Engineer: The target is a UPF0033 domain-containing protein from unclassified Candidatus Rokubacteria, and the binder is an antibody Fv, numbered sequentially along each chain.

Target: MDSPHQVLDCRDELCPGPVIKVAKTLKTLGLNQVLEVHATDPGVVPDMEALAKQTGQQILEVVQEPDRTRILIRRLR

Starting design: VH: EVQLVQSGAEVKKPGESLKISCKGSGYSLTNDFIGWVRQMPGKGLEWMGIIFVAINSARYSPSFQGQVTISADKSISTAYLQWSSLKASDTAMYYCARTDLENLSEDFDIWGQGTMVTVSS VL: DIQMTQSPSTLSASVGDRVTITCRASQSIDDDLAWYQQRPGKAPKLLIYKASTLHSGVPSRFSGSGSGTEFTLTISSLQPDDFATYYCQHWNSSSEPITFGQGTKVEIK

Modelled complex:
């Protein structure tokens, strides 16, 4: 399990709010650094998968928890 | 040359529907966020909403929520702004603008030329 | 919600003048601020992003400064093409959508 370089809280935000925040935050990371995203929108996983695919990033892990979804994304580009 | 090309000017009557377009020329919009901005005659810029084209997912300014529809068709590199029933107060210039995920930009670096919409009896 | 207030609303100046335009945010926005120029009848054009970074192709007479809540756009020596309206813009996806200032019109004196 890779430890996150940064944790980003997107809970209570609806699409495409989390996508915008993640795209901006990835800009602040170095290559191969990991962002952990916390979200509650049920559409967040497909949104992050699309973002990662379109921008060449890597989804490392998706964890469904009772009160949130956690998504780990590695910056590759 | 990378451009956003908007559909032509429109003259409409109140109550009519309208869908205007914003197409990427010389590149694909798929990785972009496309924002829509209204400028009423003699007034400033008002952000209406933004769409992530890859997933057709839009977010609206509170002032425009429920007033317009923002959508996209990534297969033809095009974003849309749509009214179901125009009002005279919709008379304005409408711009599309993009921000670039490749640079993870926070700003609109390319703007369309604008679409003038005139709604009058 | 974050409000962007520009001053002055209108400014009269002559070619060669140094022009300074101010934008205030109601809350700290760090350096997440852009400046746009709109000439009459034309689309807006990005000048500066991240408060102080000059966009590609923008003349060096334009500069931006500030962080937090107070920002300035400076034109060191006004040229004929610079008579336009200038907008500051904040984009922060955490709590507020995109917000433009009300604009500053730079007119010929």
């Amino acid at each position: 399990m890779d430890s996150p370089h940064q944790v980003l809280d997107c809970r209570d935000e609806l699409c495409p709010g989390p996508v915008i925040k993640v795209a901006k935050t990835l800009k602040t990371l170095g290559l191969n650094q990991v962002l952990e995203v916390h979200a509650t929108d049920p559409g967040v996983v497909p949104d992050m998968e699309a973002l990662a695919k379109q921008t060449g990033q890597q989804i490392l892990e998706v964890v469904q928890e009772p009160d949130r979804t956690r998504i780990l994304i590695r910056r590759l580009r | 040359e990378v451009q956003l090309v908007q559909s032509g000017a429109e003259v409409k009557k109140p109550g009519e529907s309208l869908k205007i377009s914003c197409k990427g020329s010389g590149y694909s919009l798929t990785n972009d966020f496309i924002g829509w901005v209204r400028q009423m005659p003699g007034k400033g810029l008002e952000w209406m909403g933004i769409i992530f084209v890859a997933i057709n997912s839009a977010r609206y300014s509170p002032s425009f929520q429920g007033q317009v529809t923002i959508s996209a068709d990534k297969s033809i590199s095009t974003a849309y702004l749509q009214w179901s029933s125009l009002k005279a107060s919709d008379t304005a210039m409408y711009y599309c603008a993009r921000t670039d995920l490749e640079n993870l930009s926070e700003d609109f670096d390319i703007w369309g030329q604008g679409t003038m919409v005139t709604v009058s009896s | 919600d974050i409000q962007m207030t520009q001053s002055p609303s209108t400014l009269s100046a002559s070619v060669g003048d140094r022009v300074t335009i101010t934008c205030r945010a109601s809350q700290s926005i760090d350096d997440d601020l852009a400046w746009y120029q709109q000439r009459p009848g034309k689309a807006p054009k990005l000048l500066i992003y991240k408060a102080s970074t000059l966009h590609s192709g923008v003349p060096s007479r334009f500069s931006g400064s500030g962080s937090g809540t107070e920002f300035t756009l400076t034109i060191s020596s006004l040229q004929p093409d610079d008579f336009a309206t200038y907008y500051c813009q904040h984009w922060n996806s955490s709590s507020e959508p995109i917000t433009f200032g009300q604009g500053t019109k730079v007119e010929i004196k």

How does the antibody sit?

Analyst: The structures and binding outcomes here all come from computation, and none is measured. The antibody covers a largely helical face. Heavy-chain Phe33 rests on target Val19 and Ile20, Phe52 on Val19, Leu101 on Leu51 and Thr55, and Leu104 on Leu26 and Lys27. Around them, heavy-chain Asn31 and Ala54 meet target Gln54, Ile55 meets Asp47, and Arg59 meets Pro16. Light-chain Trp91 lies against target Ile20 and Lys24.

Engineer: Light-chain Ser93 grazes target Glu13, Gly17, Lys21 and Lys24. Is glutamate in place of Ser93 a gain-of-affinity mutation?

Analyst: No, predicted affinity is about unchanged, so serine stays. Glutamate leans on target Lys24 without forming a salt bridge, which may be why its charge adds little.

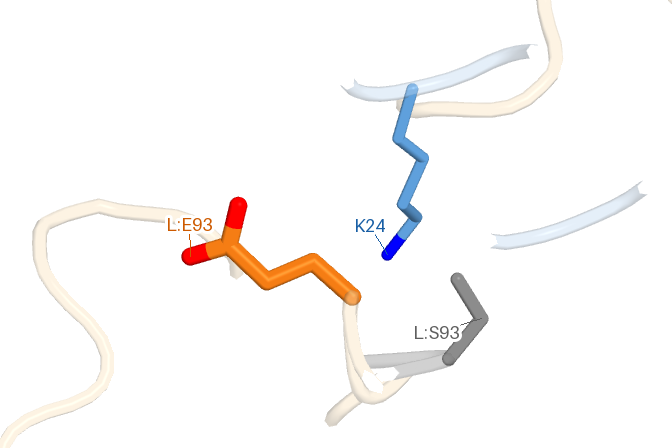
Glutamate in place of light-chain Ser93 near target Lys24, with the old side chain gray, the new one orange and the target blue. In every panel, a dashed line is a polar contact in that particular model; the description keeps to bonds found in a majority of the models.

Engineer: Light-chain Asn92 has no lasting target contact. Would a mutant with threonine in its place bind better or worse than the starting design?

Analyst: Neither; it is predicted to bind about the same and is not kept. Threonine only brushes target Lys24, probably too lightly to matter.

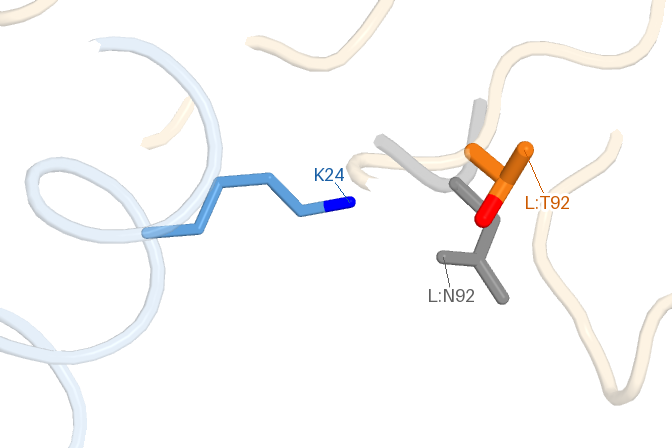
Threonine in place of light-chain Asn92, with target Lys24.

Engineer: Heavy-chain Arg59 rests on target Pro16, and heavy-chain Ser105 skims Lys27. With serine in place of Arg59 and tyrosine in place of Ser105, does the antibody hold on as well?

Analyst: Yes, just as well in the prediction, and neither is adopted. The serine only grazes target Pro16 and the tyrosine finds no steady partner, while heavy-chain Asn31 gains a hydrogen bond to target Gln54. Small losses and gains may cancel.

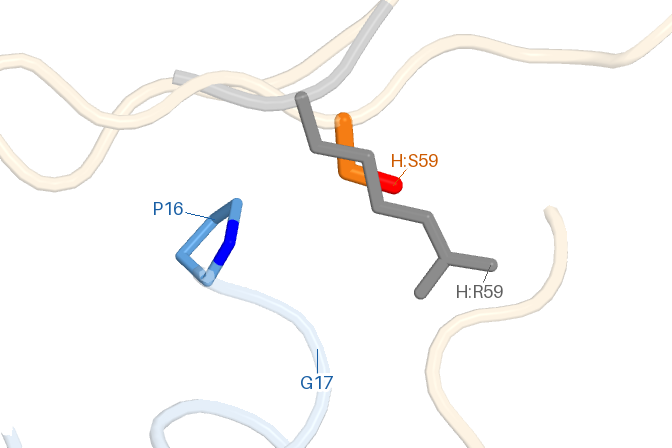
Serine in place of heavy-chain Arg59, with target Pro16 and Gly17.

Engineer: Give a verdict on leucine in place of heavy-chain Ser105, the residue skimming target Lys27: tighter, looser or the same?

Analyst: Tighter, as modelled, making this the best design so far. Leucine settles onto target Ile20 and Ala23, a nonpolar helix patch that serine was probably too small and polar to cover. Elsewhere, heavy-chain Ile55 trades target Asp47 for Cys15, and heavy-chain Ser57 meets that cysteine and hydrogen-bonds to its backbone.

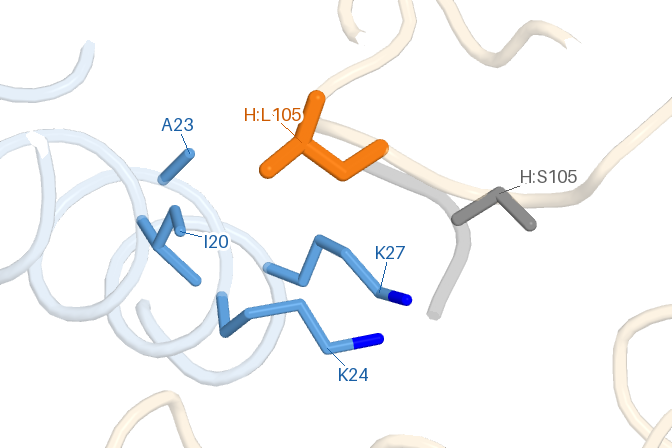
Leucine in place of heavy-chain Ser105, with target Ile20, Ala23, Lys24 and Lys27.

Engineer: Heavy-chain Phe52 sits against target Val19. Does threonine in place of Phe52 raise affinity?

Analyst: No, it sharply reduces predicted affinity, so phenylalanine stays. The mutant has no reliable pose to inspect, but a small, polar side chain probably cannot replace the ring's cover of that valine.

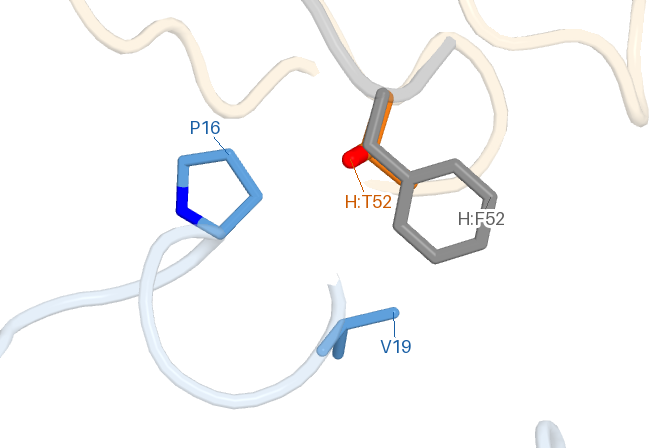
Threonine in place of heavy-chain Phe52, overlaid on the earlier pose with target Pro16 and Val19.

Engineer: Light-chain Asn92 now brushes target Lys24. Would glycine in its place bind better or worse than the best design so far?

Analyst: Worse, by prediction, and it is dropped. Glycine makes no stable contact, and three others go: heavy-chain Leu101 with target Val19, heavy-chain Leu104 with Leu26, and light-chain Trp91 with Ile20. Since threonine was tolerated earlier, glycine may make the loop too flexible to position the neighbouring tryptophan.

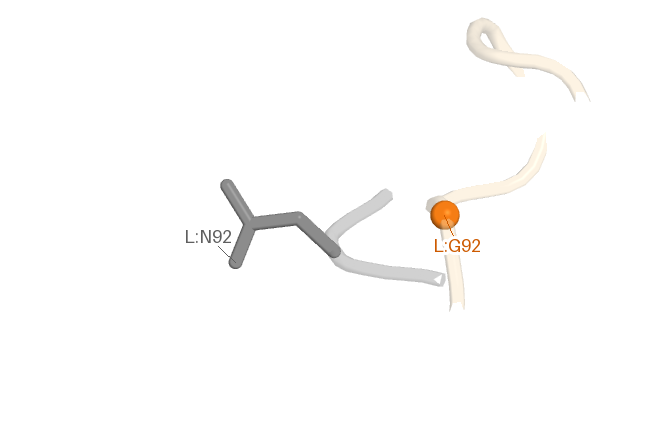
Glycine in place of light-chain Asn92, with no target residue near enough to show.

Engineer: Heavy-chain Leu101 contacts target Val19, Leu51 and Gln54, while light-chain Ser93 grazes Lys21 and Lys24. With arginine in place of Leu101 and leucine in place of Ser93, does the mutant hold on as well?

Analyst: No, it is predicted to hold on far less well, and both are discarded. No trustworthy pose emerges. Burying a charge against target Val19 and Leu51 is a plausible cause, but the two mutations cannot be separated.

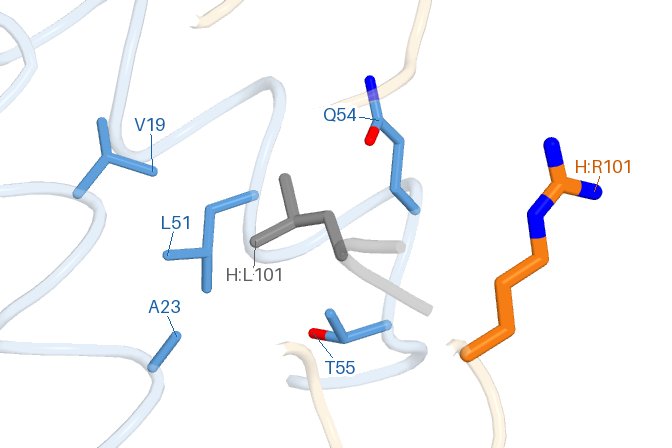
Arginine in place of heavy-chain Leu101, overlaid on the earlier pose with target Val19, Ala23, Leu51, Gln54 and Thr55.

Engineer: Light-chain Trp91 lies on target Ile20 and Lys24. What is the verdict on isoleucine in place of Trp91: tighter, looser or the same?

Analyst: Looser, as computed, so tryptophan remains. Isoleucine scarcely reaches target Lys24, and heavy-chain Ser57, Leu101 and Leu104 lose target Cys15, Val19 and Leu26, respectively. Being hydrophobic seems insufficient here without the ring's breadth.

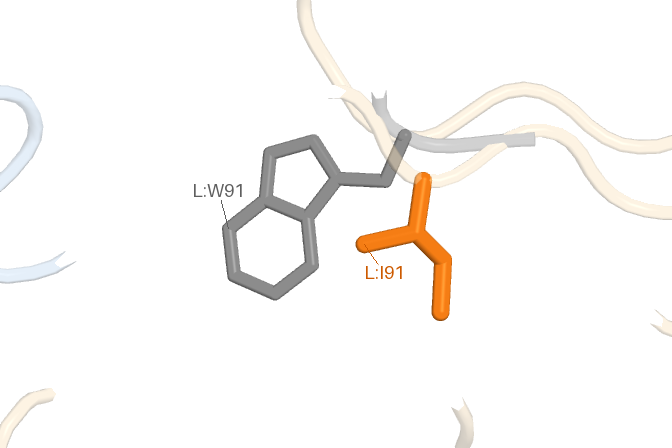
Isoleucine in place of light-chain Trp91, with no target residue near enough to show.

Engineer: Heavy-chain Leu105 covers target Ile20 and Ala23. Is tyrosine in place of Leu105 a gain-of-affinity mutation?

Analyst: No, predicted affinity falls, and leucine stays. Tyrosine lies on target Lys24 instead, and the pose shifts. Heavy-chain Leu104 also picks up that lysine, while heavy-chain Ile55 and Ser57 lose target Cys15. The long ring probably fits poorly on the patch that suits leucine.

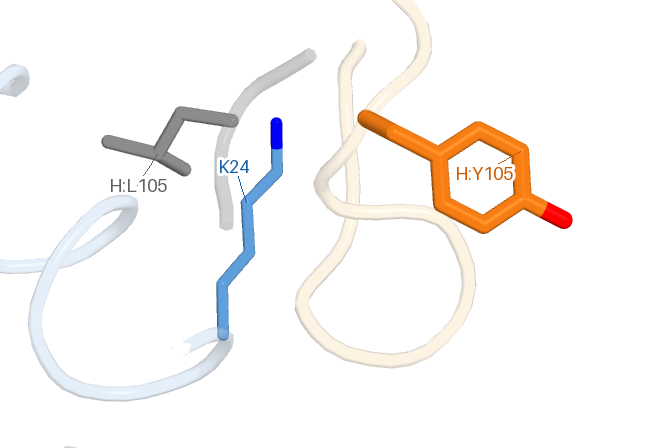
Tyrosine in place of heavy-chain Leu105, with target Lys24.

Engineer: Would valine in place of light-chain Trp91, which covers target Ile20 and Lys24, bind better or worse?

Analyst: Far worse in the prediction, so it is set aside. There is no dependable pose, but valine is smaller still than isoleucine, which fits the idea that this position needs reach and surface area.

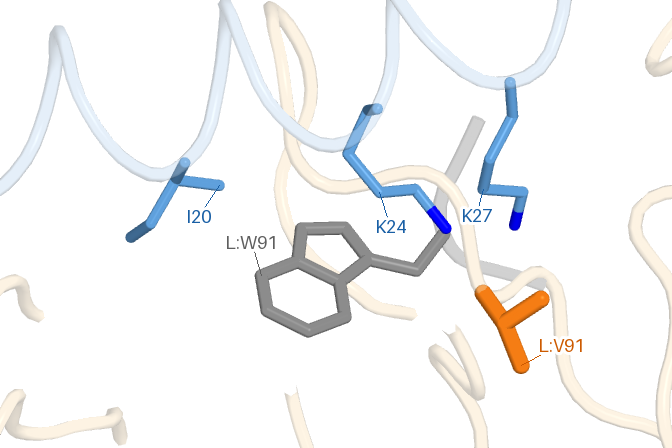
Valine in place of light-chain Trp91, overlaid on the earlier pose with target Ile20, Lys24 and Lys27.

Engineer: Heavy-chain Ile55 rests on target Cys15. With threonine in place of Ile55, does the mutant hold on as well?

Analyst: Yes, and even better by prediction, so it becomes the best design so far. Threonine meets target Pro46 and Asp47 and hydrogen-bonds to the aspartate, suggesting that a polar group suits this acidic edge. Heavy-chain Ile50 gains target Ile20, and heavy-chain Phe52 gains Asp47 and Ala50. In exchange, heavy-chain Ser57 loses its hydrogen bond to target Cys15, and heavy-chain Leu101 loses Val19.

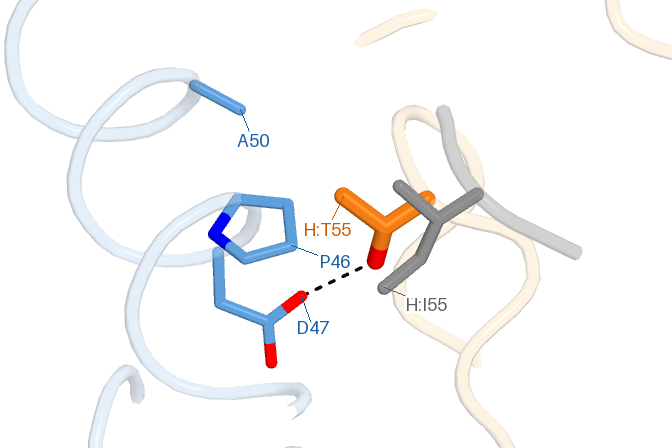
Threonine in place of heavy-chain Ile55, with target Pro46, Asp47 and Ala50.

Engineer: Heavy-chain Arg59 now skims the target from Leu14 to Gly17. Your verdict on tyrosine in place of Arg59: tighter, looser or the same?

Analyst: Looser, as modelled, so arginine stays. Tyrosine does settle on target Pro16, and the contacts do not explain the decline.

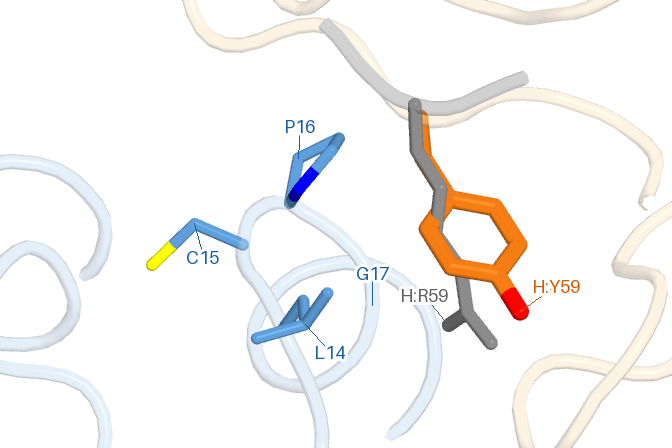
Tyrosine in place of heavy-chain Arg59, with target Leu14, Cys15, Pro16 and Gly17.

Engineer: Heavy-chain Thr55 contacts target Pro46 and hydrogen-bonds to Asp47, while heavy-chain Glu102 grazes the target's Gln54 and Thr55. Does arginine in place of each raise affinity?

Analyst: No, predicted affinity is about level, and the pair is not kept. Heavy-chain Arg55 lies against target Cys15, Gly43 and Asp47, with salt bridges to Asp41 and Asp47, and heavy-chain Arg102 meets Gln54. The pose shifts: heavy-chain Phe52 trades target Ala50 for Cys15, and light-chain Asp32 bridges to Lys27, but heavy-chain Ile50 loses Ile20 and light-chain Ser93 loses Lys21. Lost packing may offset the new charge pairs.

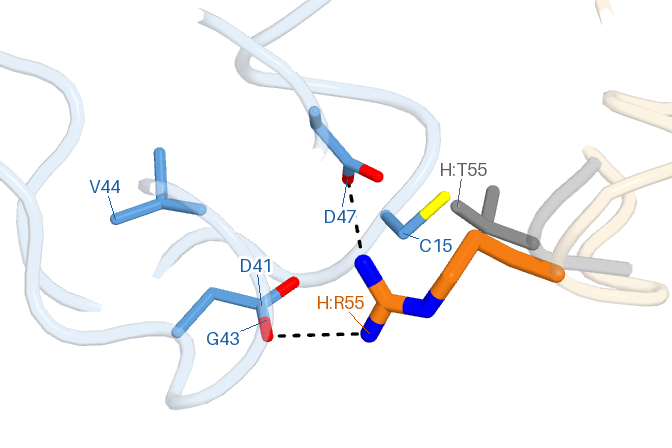
Arginine in place of heavy-chain Thr55, with target Cys15, Asp41, Gly43, Val44 and Asp47.

Engineer: Heavy-chain Phe33 covers target Pro16, Val19 and Ile20, and light-chain Ser93 meets Lys21. Would tyrosine in place of Phe33, with threonine in place of Ser93, bind better or worse?

Analyst: Far worse, as computed, and neither is retained. The tyrosine keeps only target Pro16, while the threonine meets Gly17 and Ile20. Heavy-chain Arg59 gains target Cys15, but heavy-chain Ile50, Phe52 and Thr55 lose Ile20, Val19 and Asp47, respectively. Tyrosine's hydroxyl may disturb the nonpolar centre, though the light-chain mutation could contribute.

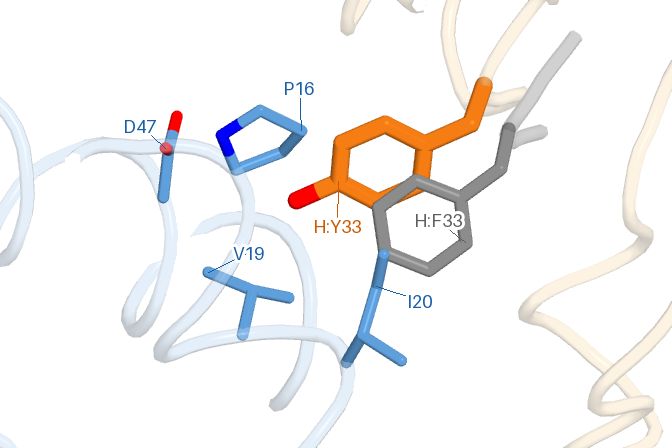
Tyrosine in place of heavy-chain Phe33, with target Pro16, Val19, Ile20 and Asp47.

Engineer: Light-chain Glu96 has no regular target partner. With threonine in place of Glu96, does the mutant hold on as well?

Analyst: Yes, it is expected to hold just as well, and glutamate stays. Threonine finds no partner either, which may explain the tolerance. Still, heavy-chain Ile50 loses target Ile20, light-chain Ser93 loses Lys21, and light-chain Asp32 loses its salt bridge to Lys24.

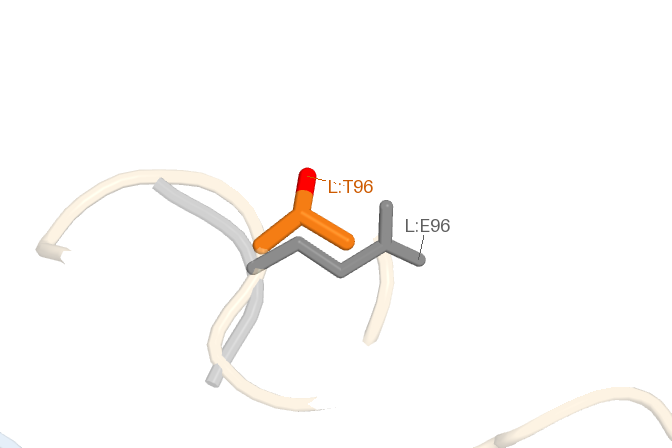
Threonine in place of light-chain Glu96, with no target residue near enough to show.

Engineer: Heavy-chain Phe52 contacts target Pro16, Val19, Asp47 and Ala50, and heavy-chain Glu102 brushes target Gln54 and Thr55. Give a verdict on tryptophan in place of Phe52 with arginine in place of Glu102: tighter, looser or the same?

Analyst: Tighter in the prediction, and both are kept. Tryptophan retains those partners and adds target Cys15, while arginine rests on Gln54. Light-chain Asp32 gains a salt bridge to target Lys27, though heavy-chain Ile50 loses Ile20, and heavy-chain Thr55 loses Pro46 and its hydrogen bond to Asp47. The larger ring may fill this surface more fully, but neither mutation appears alone, so the credit belongs to the pair.

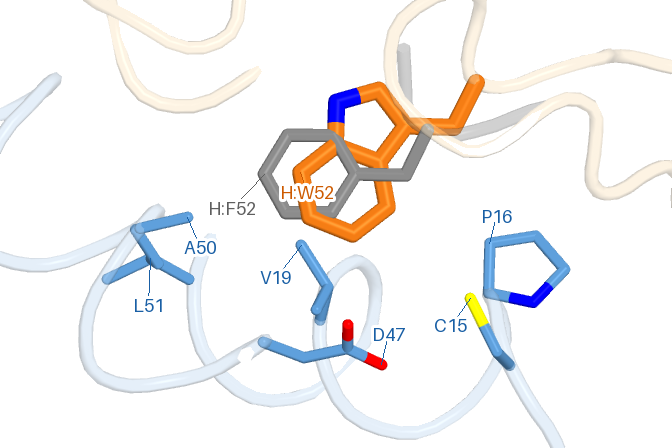
Tryptophan in place of heavy-chain Phe52, with target Cys15, Pro16, Val19, Asp47, Ala50 and Leu51.

Engineer: Which design is best overall?

Analyst: The one carrying heavy-chain Trp52, Thr55, Arg102 and Leu105. It is predicted to bind far better than the start, with moderate confidence in its interface.

Final design: VH: EVQLVQSGAEVKKPGESLKISCKGSGYSLTNDFIGWVRQMPGKGLEWMGIIWVATNSARYSPSFQGQVTISADKSISTAYLQWSSLKASDTAMYYCARTDLRNLLEDFDIWGQGTMVTVSS VL: DIQMTQSPSTLSASVGDRVTITCRASQSIDDDLAWYQQRPGKAPKLLIYKASTLHSGVPSRFSGSGSGTEFTLTISSLQPDDFATYYCQHWNSSSEPITFGQGTKVEIK

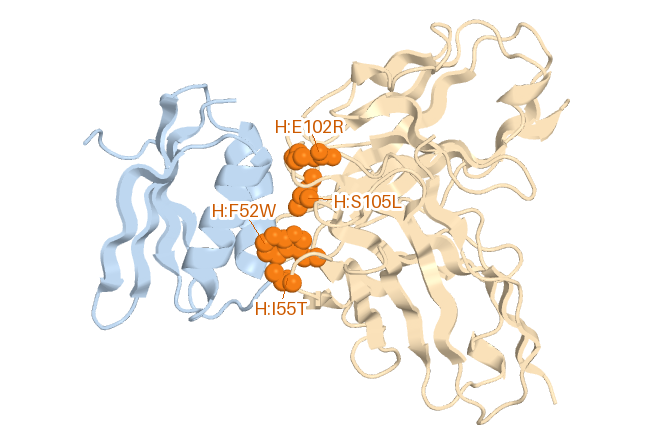
The whole final complex, with the target pale blue, the binder pale orange and the side chains that differ from the start as orange spheres.

Engineer: What does this target want from a binder?

Analyst: The predictions favor well-fitted hydrophobic cover of target Pro16, Val19, Ile20, Ala23, Leu26 and Leu51. That means aromatic rings at heavy-chain 33 and 52, tryptophan at light-chain 91, and leucines at heavy-chain 101, 104 and 105. At the rim they favor polar groups: threonine over isoleucine at heavy-chain 55, heavy-chain Asn31 and Arg102 beside target Gln54, and the acidic light-chain Asp32 and heavy-chain Glu106 facing the target's Lys24 and Lys27 patch.

They argue against small side chains at heavy-chain 52 or light-chain 91, glycine at light-chain 92, and tyrosine at heavy-chain 59 or 105. Arginine at heavy-chain 101 and tyrosine at heavy-chain 33 also look risky, though that evidence comes only from paired mutations.